# Side-chain requirements of an antibody Fv against a viral RNase H domain

The site on the RNase H type-1 domain of the Jembrana disease virus Gag-Pol polyprotein posed a mixed chemical problem. A binder had to cover aromatic and aliphatic side chains, satisfy the exposed backbone of a strand, and accommodate the basic residues around them. All complexes described here were modeled, and the binding outcomes were predicted from those models rather than measured.

Target sequence: IERYPTYYTDGGKKGSKAAAAYWREGKIRREVFPGTNQQAELKAVLMALQDGPAKMNIITDSRYAFEGMREEPETWGREGLWKEIGEELRRKEYVGVSWVPGHKGIGGNTEVDQEVQKALQ

Starting Fv: VH: QVQLVQSGAEVKKPGASVKVSCKASGYGFTDTPMNWMRQAPGQGLEWMGWIIVLIEEPTYADKFQGRVTFTLDTSISTAYMELSRLRSDDTAVYYCARPVFTGGEIEYYWGQGTLVTVSS VL: DVVMTQSPLSLPVTLGQPASISCRSSQSLDSSGGGTDLHWYLQKPGQSPQLLIYLVSNRASGVPDRFSGSGSGTDFTLKISRVEAEDVGVYYCMQESHSPSTFGQGTKLEIK

Here is the predicted structure of the unmutated complex.
């Protein structure tokens, strides 16, 4: 079975400071900004979509992002990060999304979690 | 209706292998991991590991590493657990289970269990 | 592996009285970025385990409000405010904060 490039995404918040990151096979992208935990989780997904190929997977520990990504793309185009995610998804041929529990020692999820924690320090 | 339906009971001799199936329906097969647990008679629950279905990536508890294999057949939405070099203390009810998100709430669905008896 | 230790292992309770079950982990289950993945299950005689409480304190769908969970770090508690006959069974705590997921040894609740 062919496995598409897989991006592990994570976001977090400490005080008013939010951090978003993805990890893929040693490659990391992270950003820090003022925001909420939900905004951090969505920003991480967005960054993965922006940098990823036409066919890709996303692994997230965010219930909010996971459930939203399962909705029809037409519902994403209102405003904010969901609008940007919708725009990126229109360029994709395939995006698989799975939820996993966070902080459980899962390879890529552990890596991206560590980067988020570093950024929040 | 979310369902996890497991294969039937098995009787095995020491040294053999067993393969238990778990057919999922009513929820996206790739949406969440599939867990495997077991429970020996009169004892507590034991987590054997899980598989991230979307990417077919298993994680095995150390106790079972080297004896257990998790596989999938995505065309029929079925997960498999195979345990090799069976011993009498592998006699247990084996369960598959997975988290399901419905209306913003999390629920865990469990298969009905598969009794595996290992005896000479 | 994170060891989950339950107390007591046997819990005879008079019908209508409160019950309390303790669960202690060998490592902190707290997370700076998310919830604490500590859950409670009830396995009634002859049945598969059923989820009671997830993420320390959230009742699963259909679970009566006489069940509550609390705790943090390494110490967690399940409380039943008034035990009913249907509450008989074995209660397990389970952590998913660390791999591998591990269960407590179980607490058998029975009516005396």
């Amino acid at each position: 079975i062919e496995r598409y490039p897989t991006y592990y995404t994570d976001g977090g918040k400490k005080g008013s400071k939010a951090a978003a990151a993805y990890w893929r096979e040693g490659k990391i992208r992270r950003e820090v900004f003022p925001g909420t935990n939900q905004q951090a989780e969505l920003k991480a997904v967005l960054m993965a979509l922006q940098d990823g190929p036409a066919k890709m997977n996303i692994i997230t520990d965010s219930r909010y992002a996971f459930e939203g990504m399962r909705e029809e793309p037409e519902t994403w185009g209102r405003e904010g990060l969901w609008k940007e995610i919708g725009e990126e998804l229109r360029r994709k041929e395939y995006v698989g999304v799975s939820w996993v529990p966070g902080h459980k020692g899962i390879g890529g999820n552990t890596e991206v979690d560590q980067e988020v924690q570093k950024a929040l320090q | 209706q979310v369902q996890l339906v497991q294969s039937g009971a098995e009787v095995k001799k020491p040294g053999a292998s067993v393969k238990v199936s778990c057919k999922a329906s009513g929820y996206g097969f790739t949406d969440t991991p599939m867990n495997w647990m077991r429970q020996a008679p009169g004892q507590g629950l034991e987590w054997m590991g899980w598989i991230i279905v979307l990417i077919e990536e298993p994680t095995y508890a150390d106790k079972f590493q080297g004896r257990v294999t998790f596989t999938l057949d995505t065309s029929i939405s079925t997960a498999y657990m195979e345990l090799s070099r069976l011993r009498s203390d592998d006699t247990a009810v084996y369960y598959c289970a997975r988290p399901v998100f419905t209306g913003g709430e999390i629920e865990y669905y469990w298969g009905q269990g598969t009794l595996v008896t290992v005896s000479s | 592996d994170v060891v989950m230790t339950q107390s007591p292992l046997s819990l005879p309770v008079t019908l209508g009285q409160p019950a309390s079950i303790s669960c202690r982990s060998s490592q902190s289950l707290d997370s700076s970025g998310g919830g604490t993945d500590l859950h409670w299950y009830l396995q009634k005689p002859g049945q598969s385990p059923q989820l009671l409480i997830y993420l320390v304190s959230n009742r699963a769908s259909g679970v009566p409000d006489r069940f509550s969970g609390s705790g943090s770090g390494t110490d967690f508690t399940l409380k039943i405010s008034r035990v009913e006959a249907e509450d008989v069974g074995v209660y397990y705590c389970m952590q998913e904060s660390h791999s591998p997921s591990t269960f407590g040894q179980g607490t058998k609740l029975e009516i005396k």

Numbering is sequential along each chain. Binder residues are marked VH or VL, and unmarked residues belong to the target. In the starting design, CDR-H1 lay against Ser98 and Trp99, CDR-H2 covered the adjoining strand surface, CDR-H3 met the helix bearing Arg63 and Phe66, and VL approached His103 and Lys104. Each trial was compared with the template, the best design up to that point.

## 1. VL position 31

Swapping VL serine 31 to asparagine made no appreciable difference to the calculation. This CDR-L1 serine had both hydrogen-bonded to His103 and rested against it. Asparagine kept only the packing, which suggested that the bond contributed little.

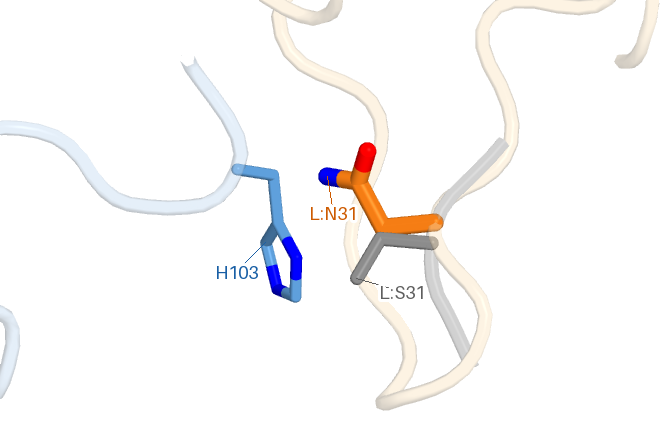
VL serine 31 to asparagine beside His103, with the old side chain gray, the new one orange and the target blue. Dashes in these pictures mark polar contacts in a single prediction; the text counts only contacts that most of the models share.

## 2. VH position 32

The swap of VH threonine 32 to tryptophan was disfavored by the calculation. The indole retained the contact with Trp99 and reached Phe66, but its CDR-H1 neighbors lost hydrogen bonds to Arg70 and Ser98 and packing against Val100. The large ring probably crowded the loop.

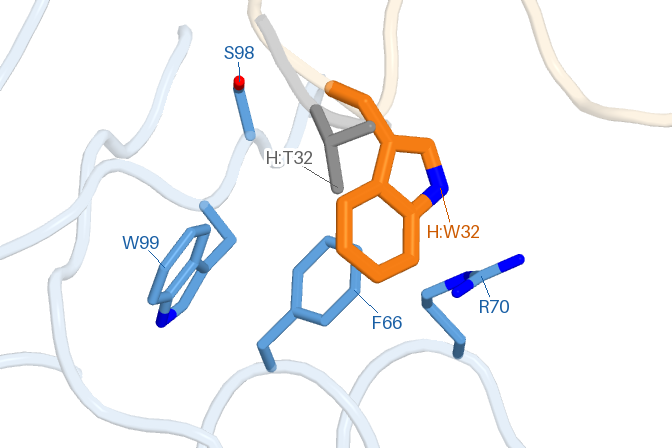
VH threonine 32 to tryptophan, with Phe66, Arg70, Ser98 and Trp99.

## 3. VL position 33

Changing VL glycine 33 to asparagine was neither favored nor disfavored. Glycine had only grazed His103 and Gln117, whereas the amide hydrogen-bonded to Asp61 and His103. Contacts lost between CDR-H1 and Arg70, Ser98 and Trp99 may have offset that gain.

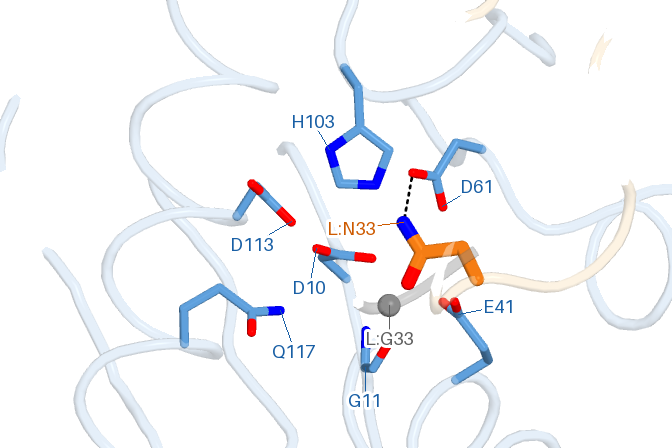
VL glycine 33 to asparagine, among residues including Asp61, His103 and Gln117.

## 4. VH positions 30, 31 and 104

Together, VH threonine 30 to asparagine, VH aspartate 31 to tryptophan and VH glycine 104 to glutamate ranked level with the template. VH Trp31 packed against Arg70 in place of the former salt bridge. The swapped positions kept their hydrogen bonds to Ser98, Trp99 and Arg63, and because these used the binder's backbone, they could plausibly survive new side chains.

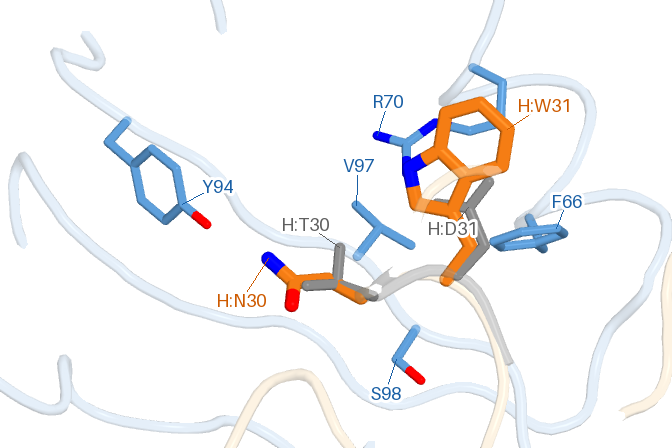
VH aspartate 31 to tryptophan and VH threonine 30 to asparagine, with Phe66, Arg70 and Ser98.

## 5. VH positions 27 and 52, VL position 31

The combination of VH tyrosine 27 to glutamine, VH isoleucine 52 to tyrosine and VL serine 31 to leucine was strongly disfavored. The original residues had contacted Arg70, Val100 and His103, respectively. The variant could not be placed reliably on the target, so its contacts were unknown and no single swap could be blamed.

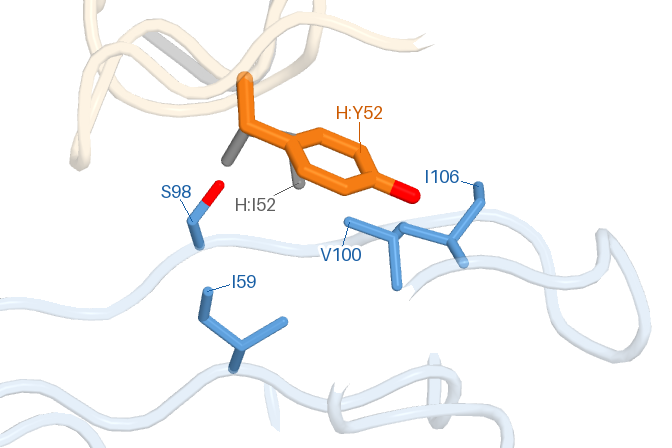
VH isoleucine 52 to tyrosine, with Ile59, Ser98, Val100 and Ile106 of the target.

## 6. VH position 56

The calculation was indifferent to VH glutamate 56 to arginine. The CDR-H2 glutamate had no consistent partner, and arginine reached only the terminal Ile1. Tolerance of a charge reversal fitted a position at the rim of the interface.

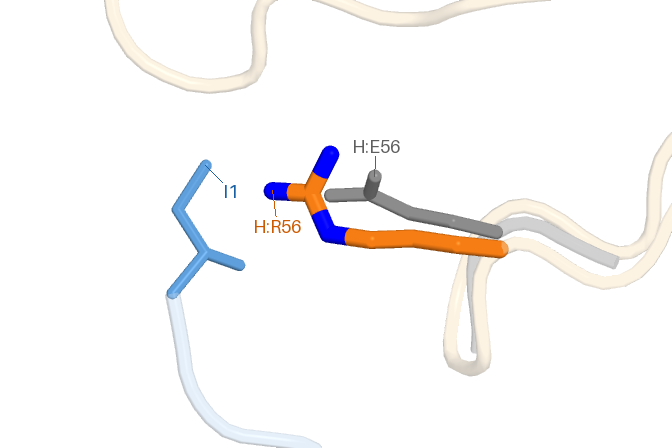
VH glutamate 56 to arginine beside Ile1.

## 7. VH position 31

Swapping VH aspartate 31 to tyrosine left the ranking essentially unchanged. The ring lay against Phe66 and Arg70, and the backbone remained bonded to Ser98 and Trp99. Aromatic packing against arginine may have compensated for the lost salt bridge.

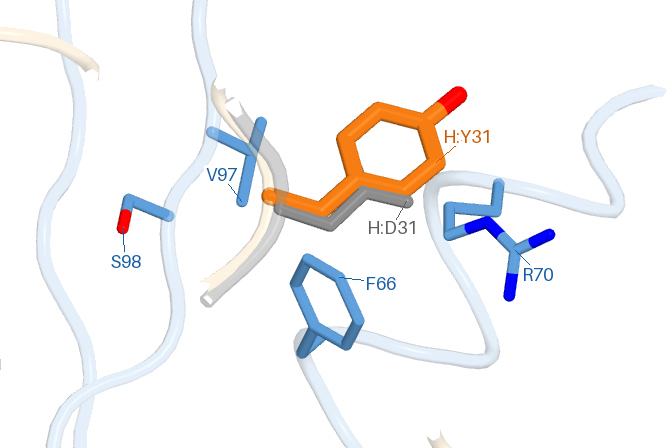
VH aspartate 31 to tyrosine, with Phe66, Arg70, Val97 and Ser98.

## 8. VH position 31

The swap of VH aspartate 31 to valine was also neutral. Valine gave up the salt bridge but touched Phe66 and Arg70 and preserved its own backbone bonds to the strand. Apparently the position required neither a charge nor a ring.

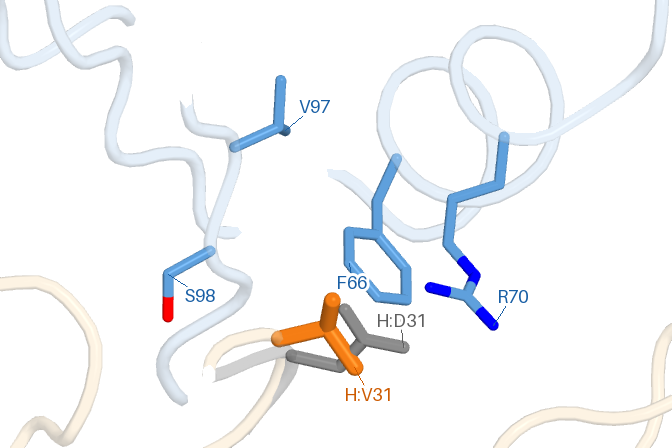
VH aspartate 31 to valine, with Phe66, Arg70, Val97 and Ser98.

## 9. VH position 32

Changing VH threonine 32 to serine drew no preference from the calculation. Without the methyl group, the residue only skimmed Trp99, while VH Ile106 came into contact with that ring. Read alongside trial 2, this suggested that the position tolerated a smaller side chain more readily than a much larger one.

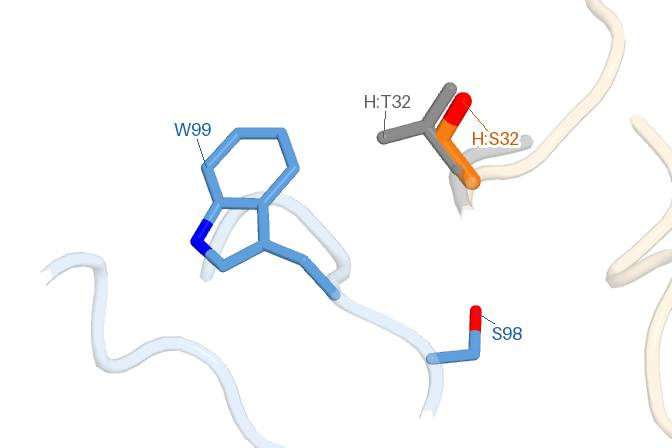
VH threonine 32 to serine, with Ser98 and Trp99.

## 10. VL position 35

The swap of VL glycine 35 to glutamate was favored by the calculation, and the variant became the template. Neither residue made a persistent target contact from this CDR-L1 position. Elsewhere, VH Ile52 gained packing against the target's Ile106, and VL Ser31 lost its packing against His103. These shifts did not clearly explain the improvement.

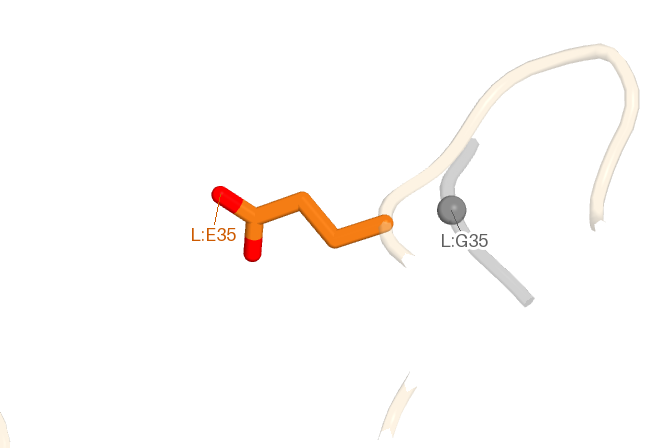
VL glycine 35 to glutamate, with no target residue near enough to be drawn.

## 11. VH positions 27, 33 and 54

Together, VH tyrosine 27 to glutamine, VH proline 33 to phenylalanine and VH leucine 54 to threonine were heavily disfavored. In the template, the tyrosine met Arg70, the proline lay against Trp99 and Val100, and the leucine covered Asn57 and Gly96 through Ser98. No dependable binding geometry emerged for the variant. Disrupted packing along the strand was a plausible cause, although the swaps were not tested separately.

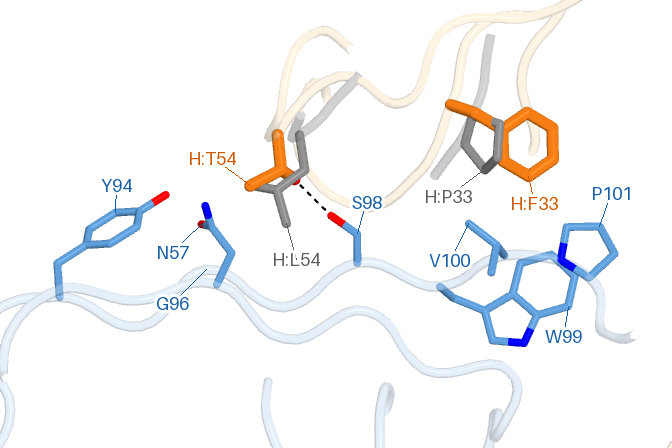
VH leucine 54 to threonine and VH proline 33 to phenylalanine, with Asn57, Ser98, Trp99 and Val100.

## 12. VL position 99

Swapping VL serine 99 to glutamate was slightly favored, and it joined VL Glu35 in the template. The CDR-L3 serine had rested against Lys104, whereas glutamate only brushed Gly105. The contacts thus offered no explanation, though longer-range attraction to this basic loop was conceivable.

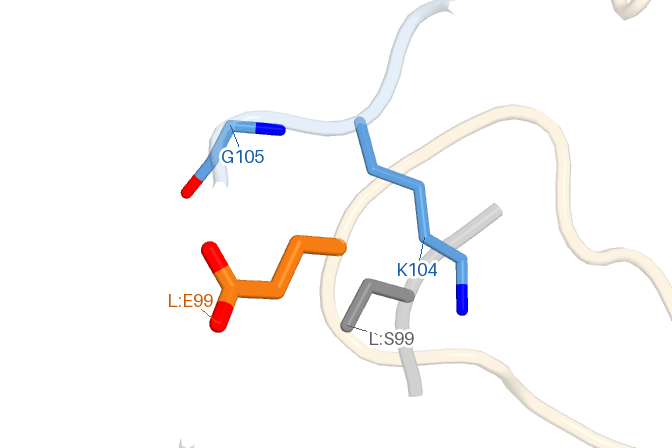
VL serine 99 to glutamate, with Lys104 and Gly105.

## 13. VH position 31

Changing VH aspartate 31 to asparagine was neither favored nor disfavored. The amide removed the charge with little change in shape, packing against Phe66 and Arg70 while the backbone bonds to Ser98 and Trp99 persisted. This was a particularly direct indication that the salt bridge was dispensable.

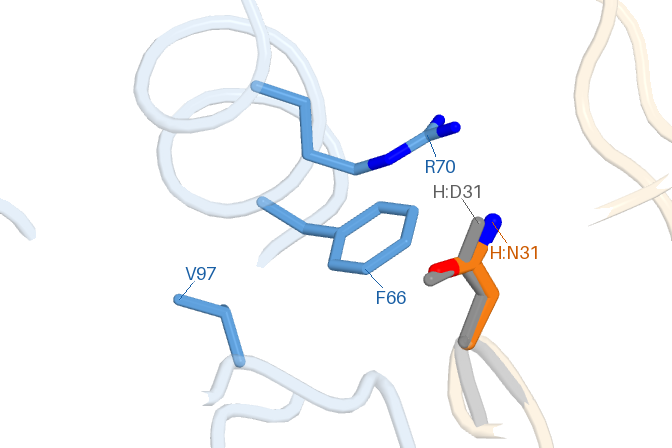
VH aspartate 31 to asparagine, with Phe66, Arg70 and Val97.

## 14. VH position 106

The calculation treated VH isoleucine 106 to aspartate as neutral. This CDR-H3 isoleucine had made glancing contact with Arg63, and aspartate made similarly faint contact with Trp99. The new carboxylate formed no salt bridge, consistent with a marginal role for the position in this template.

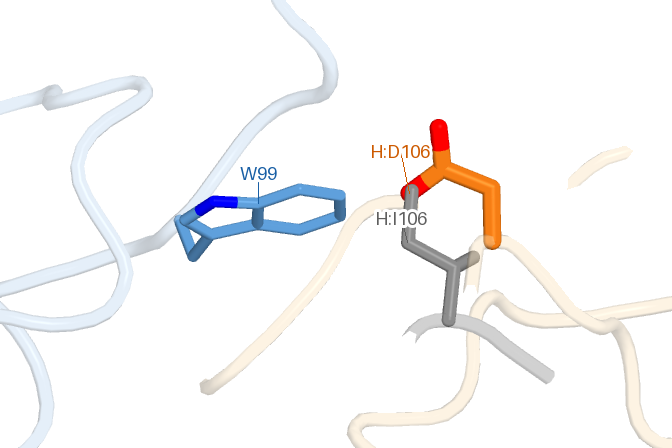
VH isoleucine 106 to aspartate near Trp99, with the old binder superimposed on the new pose.

## 15. VH position 50

The swap of VH tryptophan 50 to methionine ranked alongside the template. Methionine lost the contact with Val100 but still covered the target's Pro101 and Ile106. A flexible hydrophobic chain therefore seemed an adequate substitute for the indole in CDR-H2.

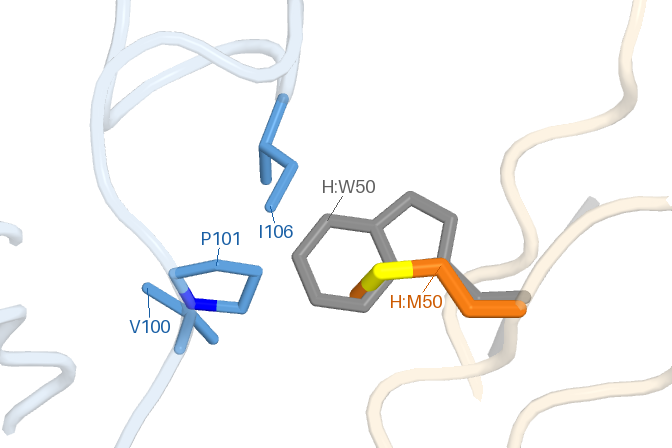
VH tryptophan 50 to methionine, with Val100, Pro101 and Ile106 of the target.

## 16. VH positions 30, 99 and 104

The combination of VH threonine 30 to tyrosine, VH proline 99 to isoleucine and VH glycine 104 to glutamate was disfavored by the calculation. The contacts gave little reason: VH Tyr30 gained a backbone bond to Ser98, VH Ile99 still met Trp99, and VH Glu104 kept the backbone bond to Arg63. Because the glutamate had been tolerated in trial 4, the tyrosine's bulk or the loss of proline's rigidity seemed likelier causes, but neither was isolated.

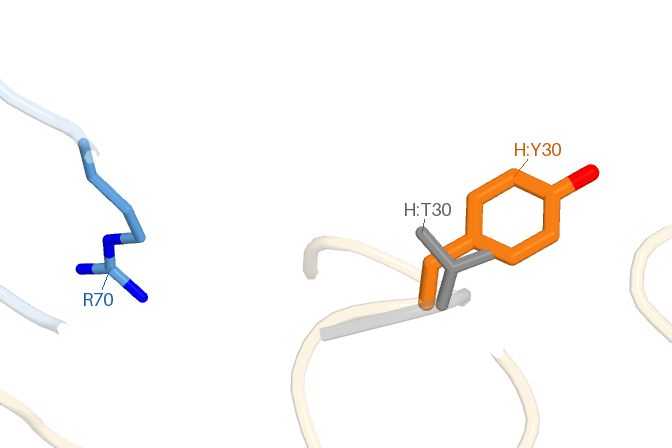
VH threonine 30 to tyrosine, with Arg70.

## 17. VH position 101, VL positions 30 and 99

Together, VH phenylalanine 101 to valine, VL aspartate 30 to leucine and VL glutamate 99 to leucine were favored by the calculation and were carried forward. Valine maintained the ring's contacts with Arg63, Phe66, Glu67 and Trp99. VL Leu30 formed a backbone hydrogen bond to Lys104, where aspartate had lacked a stable partner. VL Leu99 lay against His103, Gly105 and Ile106 of the target, a loop that glutamate had scarcely reached. Fuller coverage of that loop may have helped, but the credit belonged to the set.

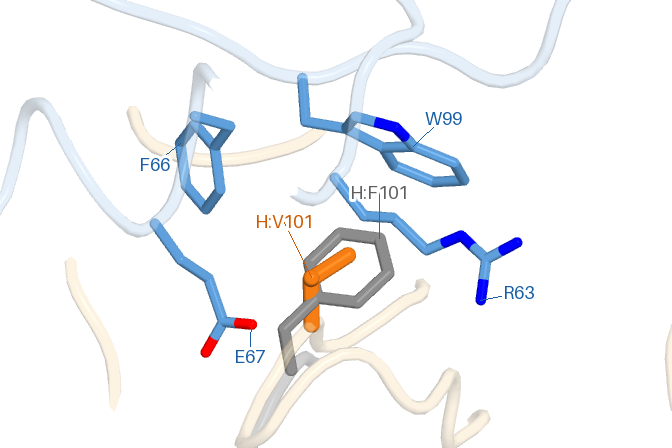
VH phenylalanine 101 to valine, with Arg63, Phe66, Glu67 and Trp99.

## The resulting design and the preferences of the site

The variant from trial 17 was the best overall and was strongly favored over the start. It carried VH Val101, VL Leu30, VL Glu35 and VL Leu99. In its confidently modeled interface, VL Glu35 formed a salt bridge with Arg63, a contact not evident when that swap was introduced.

Final Fv: VH: QVQLVQSGAEVKKPGASVKVSCKASGYGFTDTPMNWMRQAPGQGLEWMGWIIVLIEEPTYADKFQGRVTFTLDTSISTAYMELSRLRSDDTAVYYCARPVVTGGEIEYYWGQGTLVTVSS VL: DVVMTQSPLSLPVTLGQPASISCRSSQSLLSSGGETDLHWYLQKPGQSPQLLIYLVSNRASGVPDRFSGSGSGTDFTLKISRVEAEDVGVYYCMQESHLPSTFGQGTKLEIK

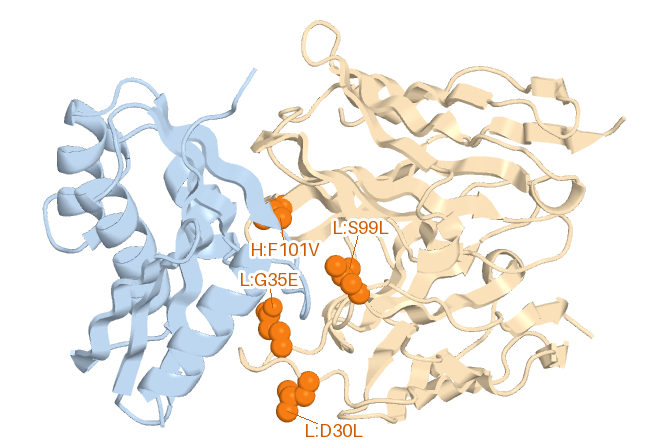
The whole final complex, with the target pale blue, the binder pale orange and side chains that differ from the start as orange spheres.

The predictions favored a binder that paired its backbone with the target's strand and surrounded that pairing with nonpolar packing. VH position 31 supplied the backbone bonds to Ser98 and Trp99 and accepted acidic, amide, branched or aromatic side chains. VH Pro33, VH Ile52, VH Leu54, VH Ile55 and VH Pro99 covered the strand surface, although none was varied alone. Hydrophobic residues of different sizes served at VH 50, against Pro101, and at VH 101, between the helix and Trp99. In VL, the calculation preferred glutamate at position 35 and, in combination with VH Val101, leucines at positions 30 and 99 beside the His103 loop.

The predictions argued against a bulky residue at VH 32, where threonine or serine sufficed. They also disfavored every combination that replaced VH Pro33, VH Ile52, VH Leu54 or VH Pro99, and both of the most damaging sets additionally removed VH Tyr27 from beside Arg70. The favored course was to keep that VH packing intact while extending VL contact around it.